# Designing a nanobody against a DUF4177 protein

The target is a DUF4177 domain-containing protein from Desulfobulbales, possibly a single domain of it.

Target sequence: MKIIIGIFQNKEEVTKFHKYRMLDISSLTEVGPFFSKNQALSWMKELHSQIDNSEVAYIPENGDSKLKWYGFTFEE

Starting nanobody: EVQLQASGGGLVQAGGSLRLSCAASRSILLFPSMGWYRQAPGKQRELVASIIPGGITNYPDSVKGRFAISRDNAENTVYLQMNSLKPEDTAVYYCNTRRNSDRQFWGQGTQVTVSS

Computed backbone of the complex, before any changes:
Amino acid sequence: MKIIIGIFQNKEEVTKFHKYRMLDISSLTEVGPFFSKNQALSWMKELHSQIDNSEVAYIPENGDSKLKWYGFTFEE
Amino acid sequence: EVQLQASGGGLVQAGGSLRLSCAASRSILLFPSMGWYRQAPGKQRELVASIIPGGITNYPDSVKGRFAISRDNAENTVYLQMNSLKPEDTAVYYCNTRRNSDRQFWGQGTQVTVSS
């Protein structure tokens, strides 16, 4: 079982991503909020380092500083 | 899917302190929240502390200022520091998490008994 990891601000990002990767929405877990992109990135990097069979699969190029950040995982 | 083991309970005099531990069988970073609940005989189970991966904590007024939740991500362990204990804190304490709204996980409880 592989853990697919990402960070996001808007739920629509997760919806588009899971369809693009054909992931099972029932395996979705969301965490947060985080106060900054850097805090979410730290969570993602630490989680990835703890799970050998995992992939960092989604990081937005840009972000809105007025919005909170979140993390997600899927099981593949 | 995750096994939780609570420990650290015991008998303590009023005004004393205890530290509970909850060891998880998986990375605690996977879960939206980790929490401590308690249940006294004849009462409903109640939340006493929660923590999320971003570090935000939450406590009911009955324990605020006396209890502190913390975590060690490297050891997959969550702690509950209980200070200024009162007889009304006597209960079985459980740790809990969930993967999503339908999948909750509970540890076996640890007994805390506070004598006057």

The target's site spans helical residues (Q39, W43, E46, L47, Q50), strand residues (I3, T29, E30, V31, T73, E75) and loops (P33, F34, F35, I51). Numbering is sequential along each chain, with no antibody scheme.

All structures here are computed rather than measured, so every effect on binding is a prediction. Each variant mutates the nanobody and is compared with the incumbent, the best design so far.

## L29Y, L30I and R99Q

What comes of changing both CDR1 leucines and a CDR3 arginine?

Result: The variant scores far below the starting design. No reliable pose emerges. Originally, binder L29 and L30 cover target W43, E46, L47 and I51, while binder R99 pairs with target E75, a salt bridge that neutral glutamine cannot form.

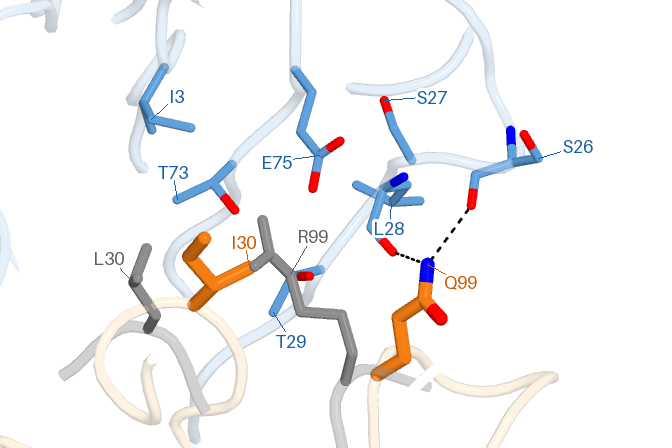
R99Q and L30I near target I3, T29 and E75, with old side chains gray, new ones orange and target residues blue. Only one of the repeated predictions is pictured each time, with dashes for its possible hydrogen bonds; a bond that most other predictions lack is treated as absent in the text.

## P32Q and S33D

How do two polar substitutions in CDR1 fare?

Result: This pair scores above the starting design and becomes the incumbent. Binder P32 rests against target T29, whereas Q32 hydrogen-bonds to the backbone of target E30. Neither serine nor aspartate at 33 makes lasting contact. Binder R99, N100 and R103 also gain polar links to target T73, L28 and E75, respectively. Glutamine's amide plausibly suits the exposed strand backbone, though neither mutation is tested alone.

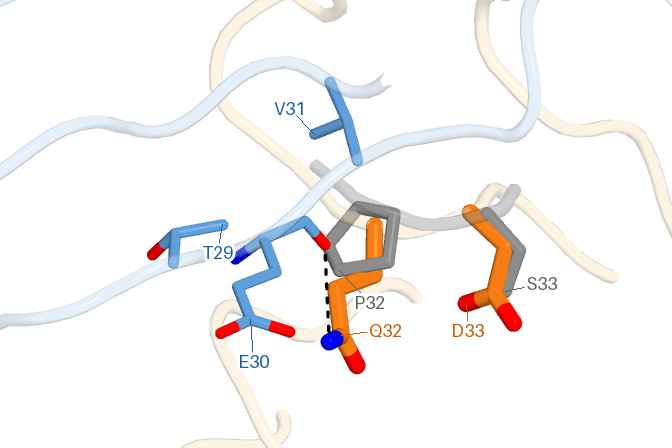
P32Q and S33D beside target T29, E30 and V31.

## L30R and G54L

What if CDR1 gains a charge and CDR2 gains bulk?

Result: It scores far below the incumbent. Binder residue 30 trades hydrophobic contact with target I3, L47 and I51 for a salt bridge to E46. Binder L54 touches target F34, F35 and Q39 but lacks glycine's backbone hydrogen bond to Q39. The pose moves, suggesting the new contacts cannot replace the old fit.

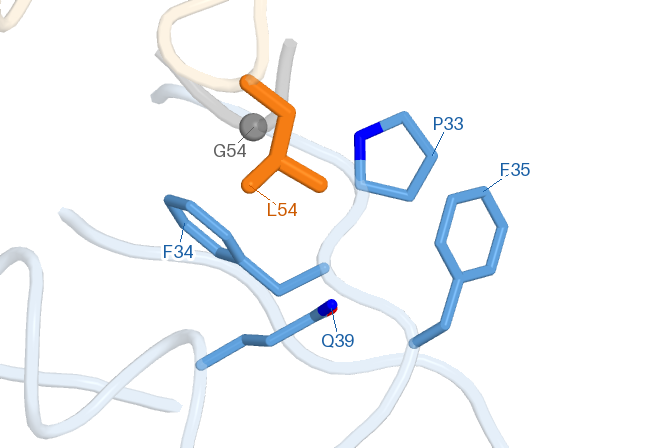
G54L near target F34, F35 and Q39.

## S27D and P53L

How does an acid in CDR1 combine with leucine in CDR2?

Result: The combination scores far below the incumbent. Its placement is uncertain. The mutations remove binder S27, which hydrogen-bonds to target Q50, and the rigid P53, which sits against target V31 and F34.

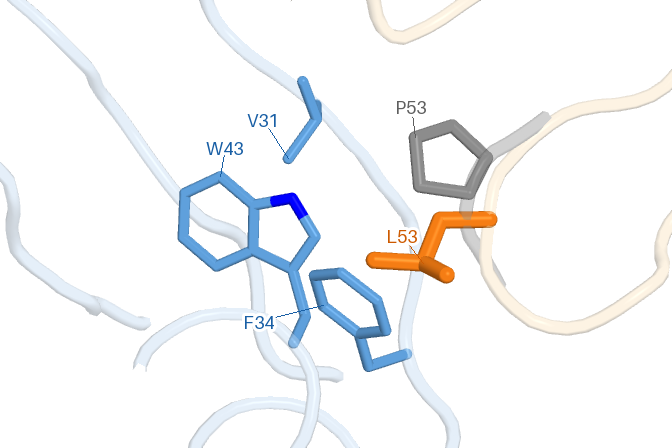
P53L overlaid on the incumbent's pose, near target V31, F34 and W43.

## L29Y and P53V

What happens with tyrosine in CDR1 and valine in CDR2?

Result: The variant scores well below the incumbent. Binder Y29 keeps leucine's contacts, and V53 adds target W43 to proline's. Yet hydrogen bonds from binder Q32, N73 and N100 disappear, so local changes in shape may disturb the wider interface.

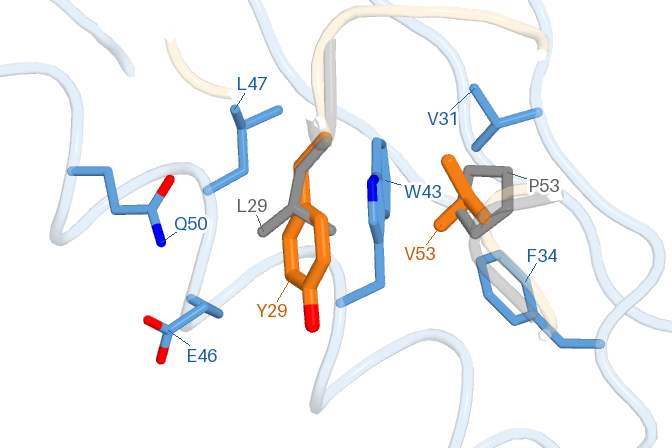
L29Y and P53V among target V31, F34, W43 and L47.

## L29G and R103A

What does trimming side chains in CDR1 and CDR3 do?

Result: The trimmed design scores far below the incumbent. It has no dependable pose. Glycine lacks the side chain that binder L29 lays across target W43, E46 and L47, and alanine cannot continue R103's salt bridge to target E75.

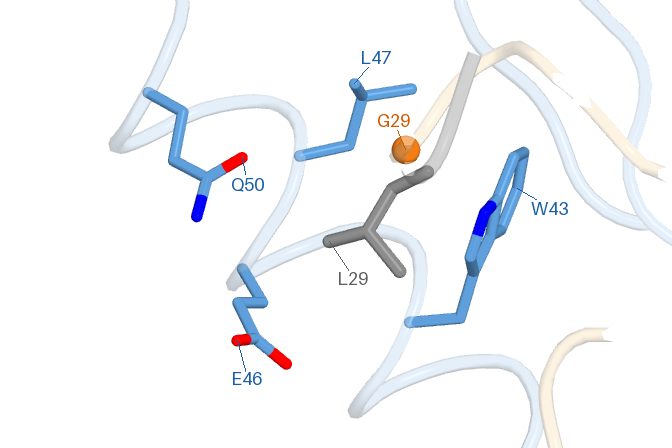
L29G overlaid on the incumbent's pose, beside target W43, E46 and L47.

## L30D and R103S

How does aspartate in CDR1 fare with serine in CDR3?

Result: Together they score far below the incumbent. The model cannot place the binder reliably. Burying a charge against target I3, L47 and I51 is probably costly, and serine gives up the pairing with target E75.

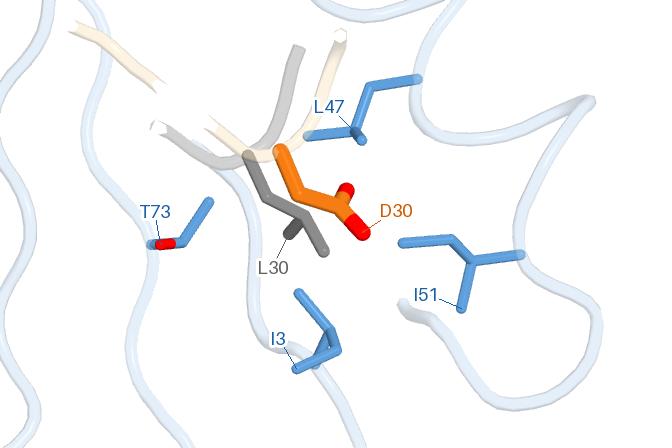
L30D overlaid on the incumbent's pose, near target I3, L47 and I51.

## L30N and R103T

What about neutral polar residues at those positions?

Result: These also score far below the incumbent. The pose is again unresolved. Asparagine approaches leucine's size but likely suits the target's hydrophobic patch poorly, while threonine offers target E75 no positive charge.

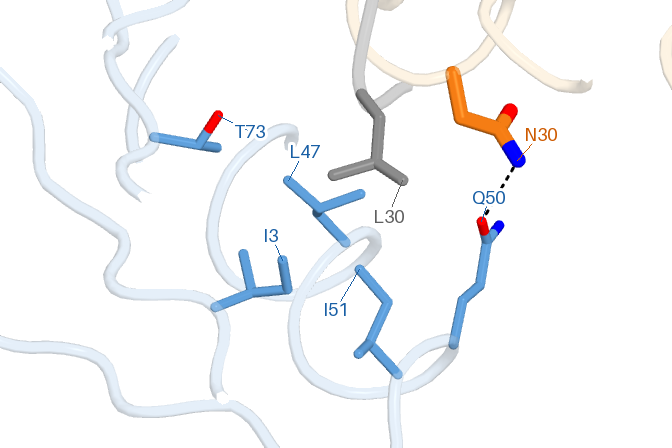
L30N near target I3, L47 and I51.

## I52T, G55D and S101P

What follows from two CDR2 mutations and a CDR3 proline?

Result: The trio scores above the incumbent and replaces it. Binder I52 only grazes target G32 and P33, and none of the new residues holds a lasting contact. Binder framework residue N73 gains a hydrogen bond to target E46, while N100 loses its bond to target L28. The contacts hardly explain the gain, which may reflect loop shape.

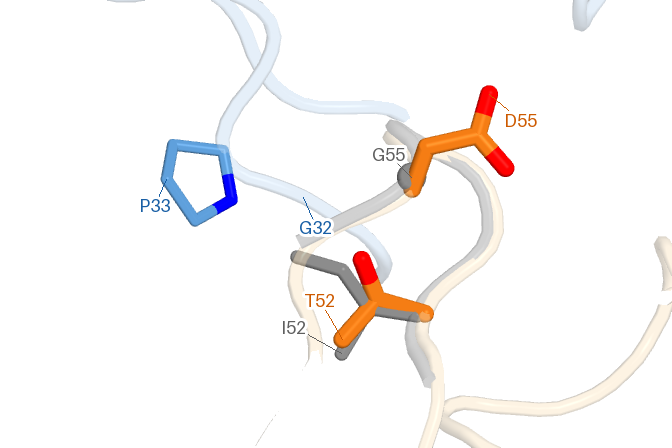
I52T and G55D near target G32 and P33.

## S27H, L29D and I56W

How do histidine and aspartate in CDR1 combine with tryptophan in CDR2?

Result: The variant scores far below the new incumbent. Binder H27 loses serine's hydrogen bond to target Q50, and D29 abandons leucine's place on target W43. Binder W56 keeps isoleucine's contacts with target P33 and F35 and reaches K68, but the pose changes and binder L30 leaves its hydrophobic patch.

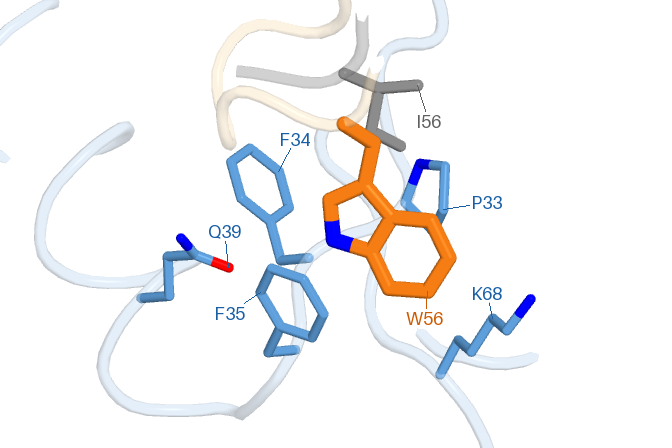
I56W near target P33, F35 and K68.

## S27H and R103L

What if that histidine accompanies leucine in CDR3?

Result: This scores far below the incumbent. No trustworthy pose results. Histidine may fit target Q50 less well than the small serine, and leucine cannot form arginine's salt bridge with target E75.

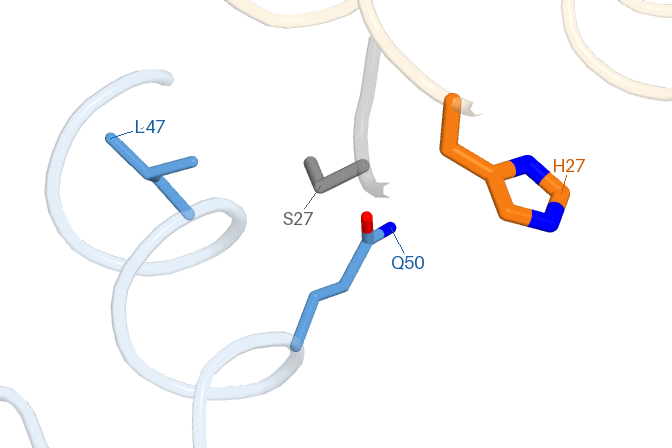
S27H beside target L47 and Q50.

## P53Y and I56L

How does CDR2 respond to a tyrosine and a leucine?

Result: The pair scores well below the incumbent. Binder Y53 reaches target W43 and hydrogen-bonds to E46 but gives up V31, while L56 loses target F35. Binder G54's backbone bond to target Q39 also goes, suggesting that the loop sits differently.

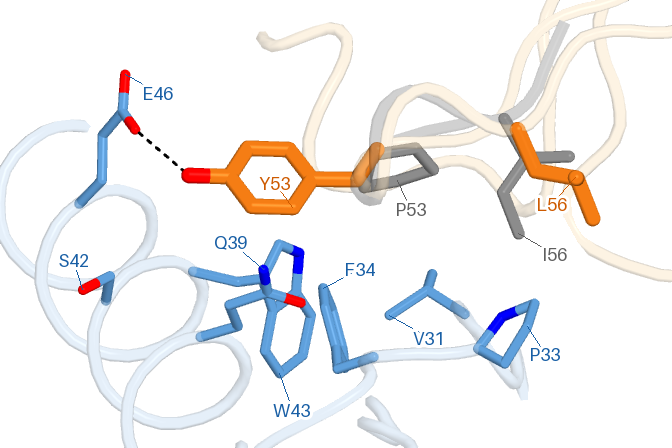
P53Y and I56L near target V31, P33, F34, W43 and E46.

## L30G and R99Y

What comes of glycine in CDR1 and tyrosine in CDR3?

Result: The design scores far below the incumbent. Its position on the target is unclear. Glycine removes the side chain covering target I3, L47 and I51, and tyrosine lacks the charge that binder R99 presents to target E75.

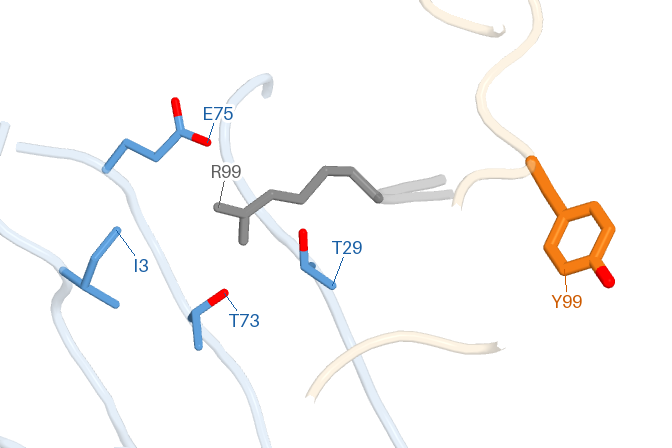
R99Y overlaid on the incumbent's pose, near target T29, T73 and E75.

## S27I and P53A

How do isoleucine in CDR1 and alanine in CDR2 fare?

Result: They score far below the incumbent. Binder A53 retains proline's contacts, but I27 has no hydroxyl and merely brushes target Q50 and I51. The binder repositions, and its L29 comes away from target W43 and E46.

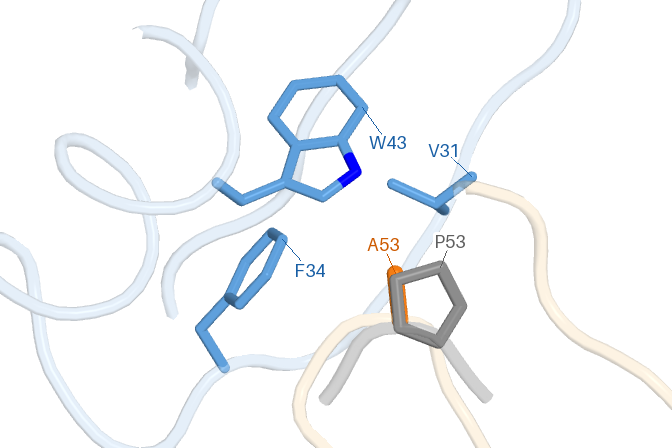
P53A near target V31, F34 and W43.

## L30I, G54D and R103S

What does this mutation in each CDR bring?

Result: The variant scores far below the incumbent. With no reliable pose, the cause is open. Isoleucine reshapes the contact with target I3, L47 and I51, aspartate may restrict the backbone that bonds to target Q39, and serine removes a charge beside target E75.

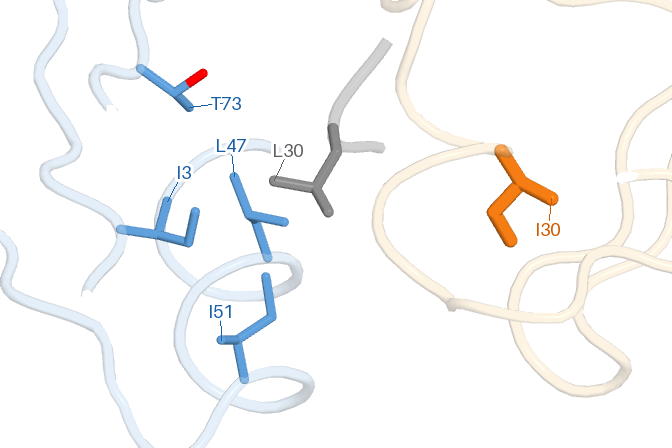
L30I overlaid on the incumbent's pose, near target I3, L47 and I51.

## L29V, G54L and R99Q

What about valine in CDR1, leucine in CDR2 and glutamine in CDR3?

Result: This set scores far below the incumbent. The model finds no convincing placement. Valine has less reach toward target W43 and L47, leucine replaces the flexible glycine at target Q39, and glutamine forfeits the salt bridge to target E75.

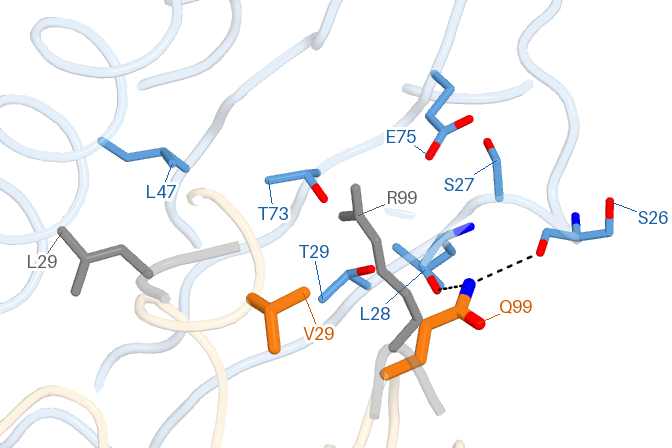
R99Q and L29V near target T29, L47, T73 and E75.

## L30I and P53L

How do two hydrophobic swaps in CDR1 and CDR2 fare?

Result: They score well below the incumbent. Binder I30 keeps target L47 but loses I3 and I51, so branching appears to matter. Binder L53 preserves proline's contacts, yet hydrogen bonds from binder Q32 and G54 vanish, while N100's returns.

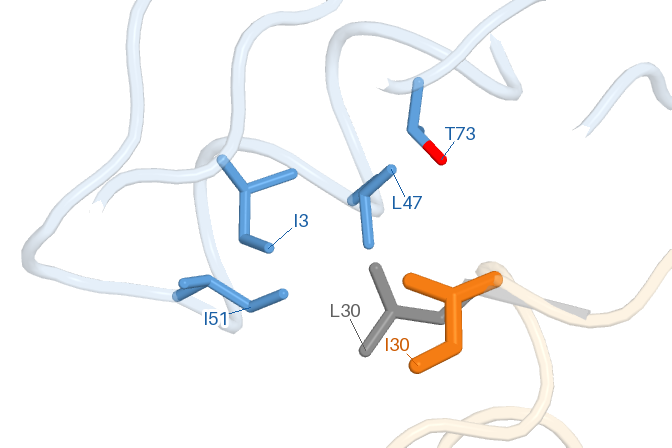
L30I beside target I3, L47 and I51.

## What this target wants

The best design carries P32Q, S33D, I52T, G55D and S101P. It scores far above the start, with a confidently predicted interface.

Final nanobody: EVQLQASGGGLVQAGGSLRLSCAASRSILLFQDMGWYRQAPGKQRELVASITPGDITNYPDSVKGRFAISRDNAENTVYLQMNSLKPEDTAVYYCNTRRNPDRQFWGQGTQVTVSS

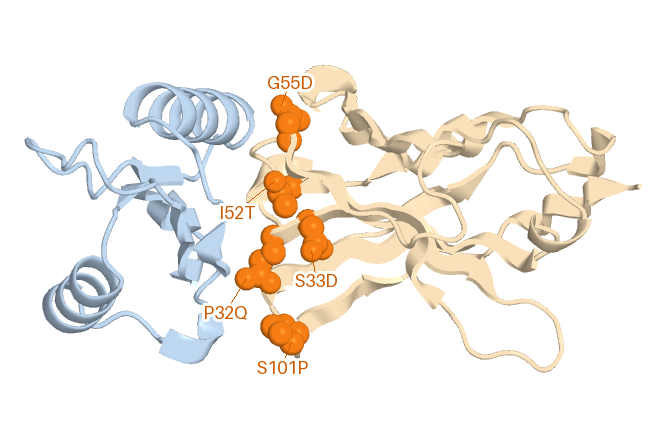
The final complex, with the target pale blue, the binder pale orange and the mutated side chains as orange spheres.

The predictions favor leucines at binder positions 29 and 30, covering target W43, L47, I3 and I51. In CDR2, they favor compact P53 against target V31 and F34, G54 with its backbone bonded to Q39, and I56 against P33 and F35.

Polar contacts complete the modeled interface. Binder S27 and Q32 hydrogen-bond to target Q50 and the E30 backbone, respectively, and binder N73 engages target E46 and Q50. Binder R99 and R103 supply positive charge to target E75.

The predictions argue against polar or differently shaped replacements for the leucines, larger residues at binder 27 or 54, replacing P53, and losing either arginine. Positions with little direct contact appear more open to change. Because mutations always come in groups, these preferences remain inferences.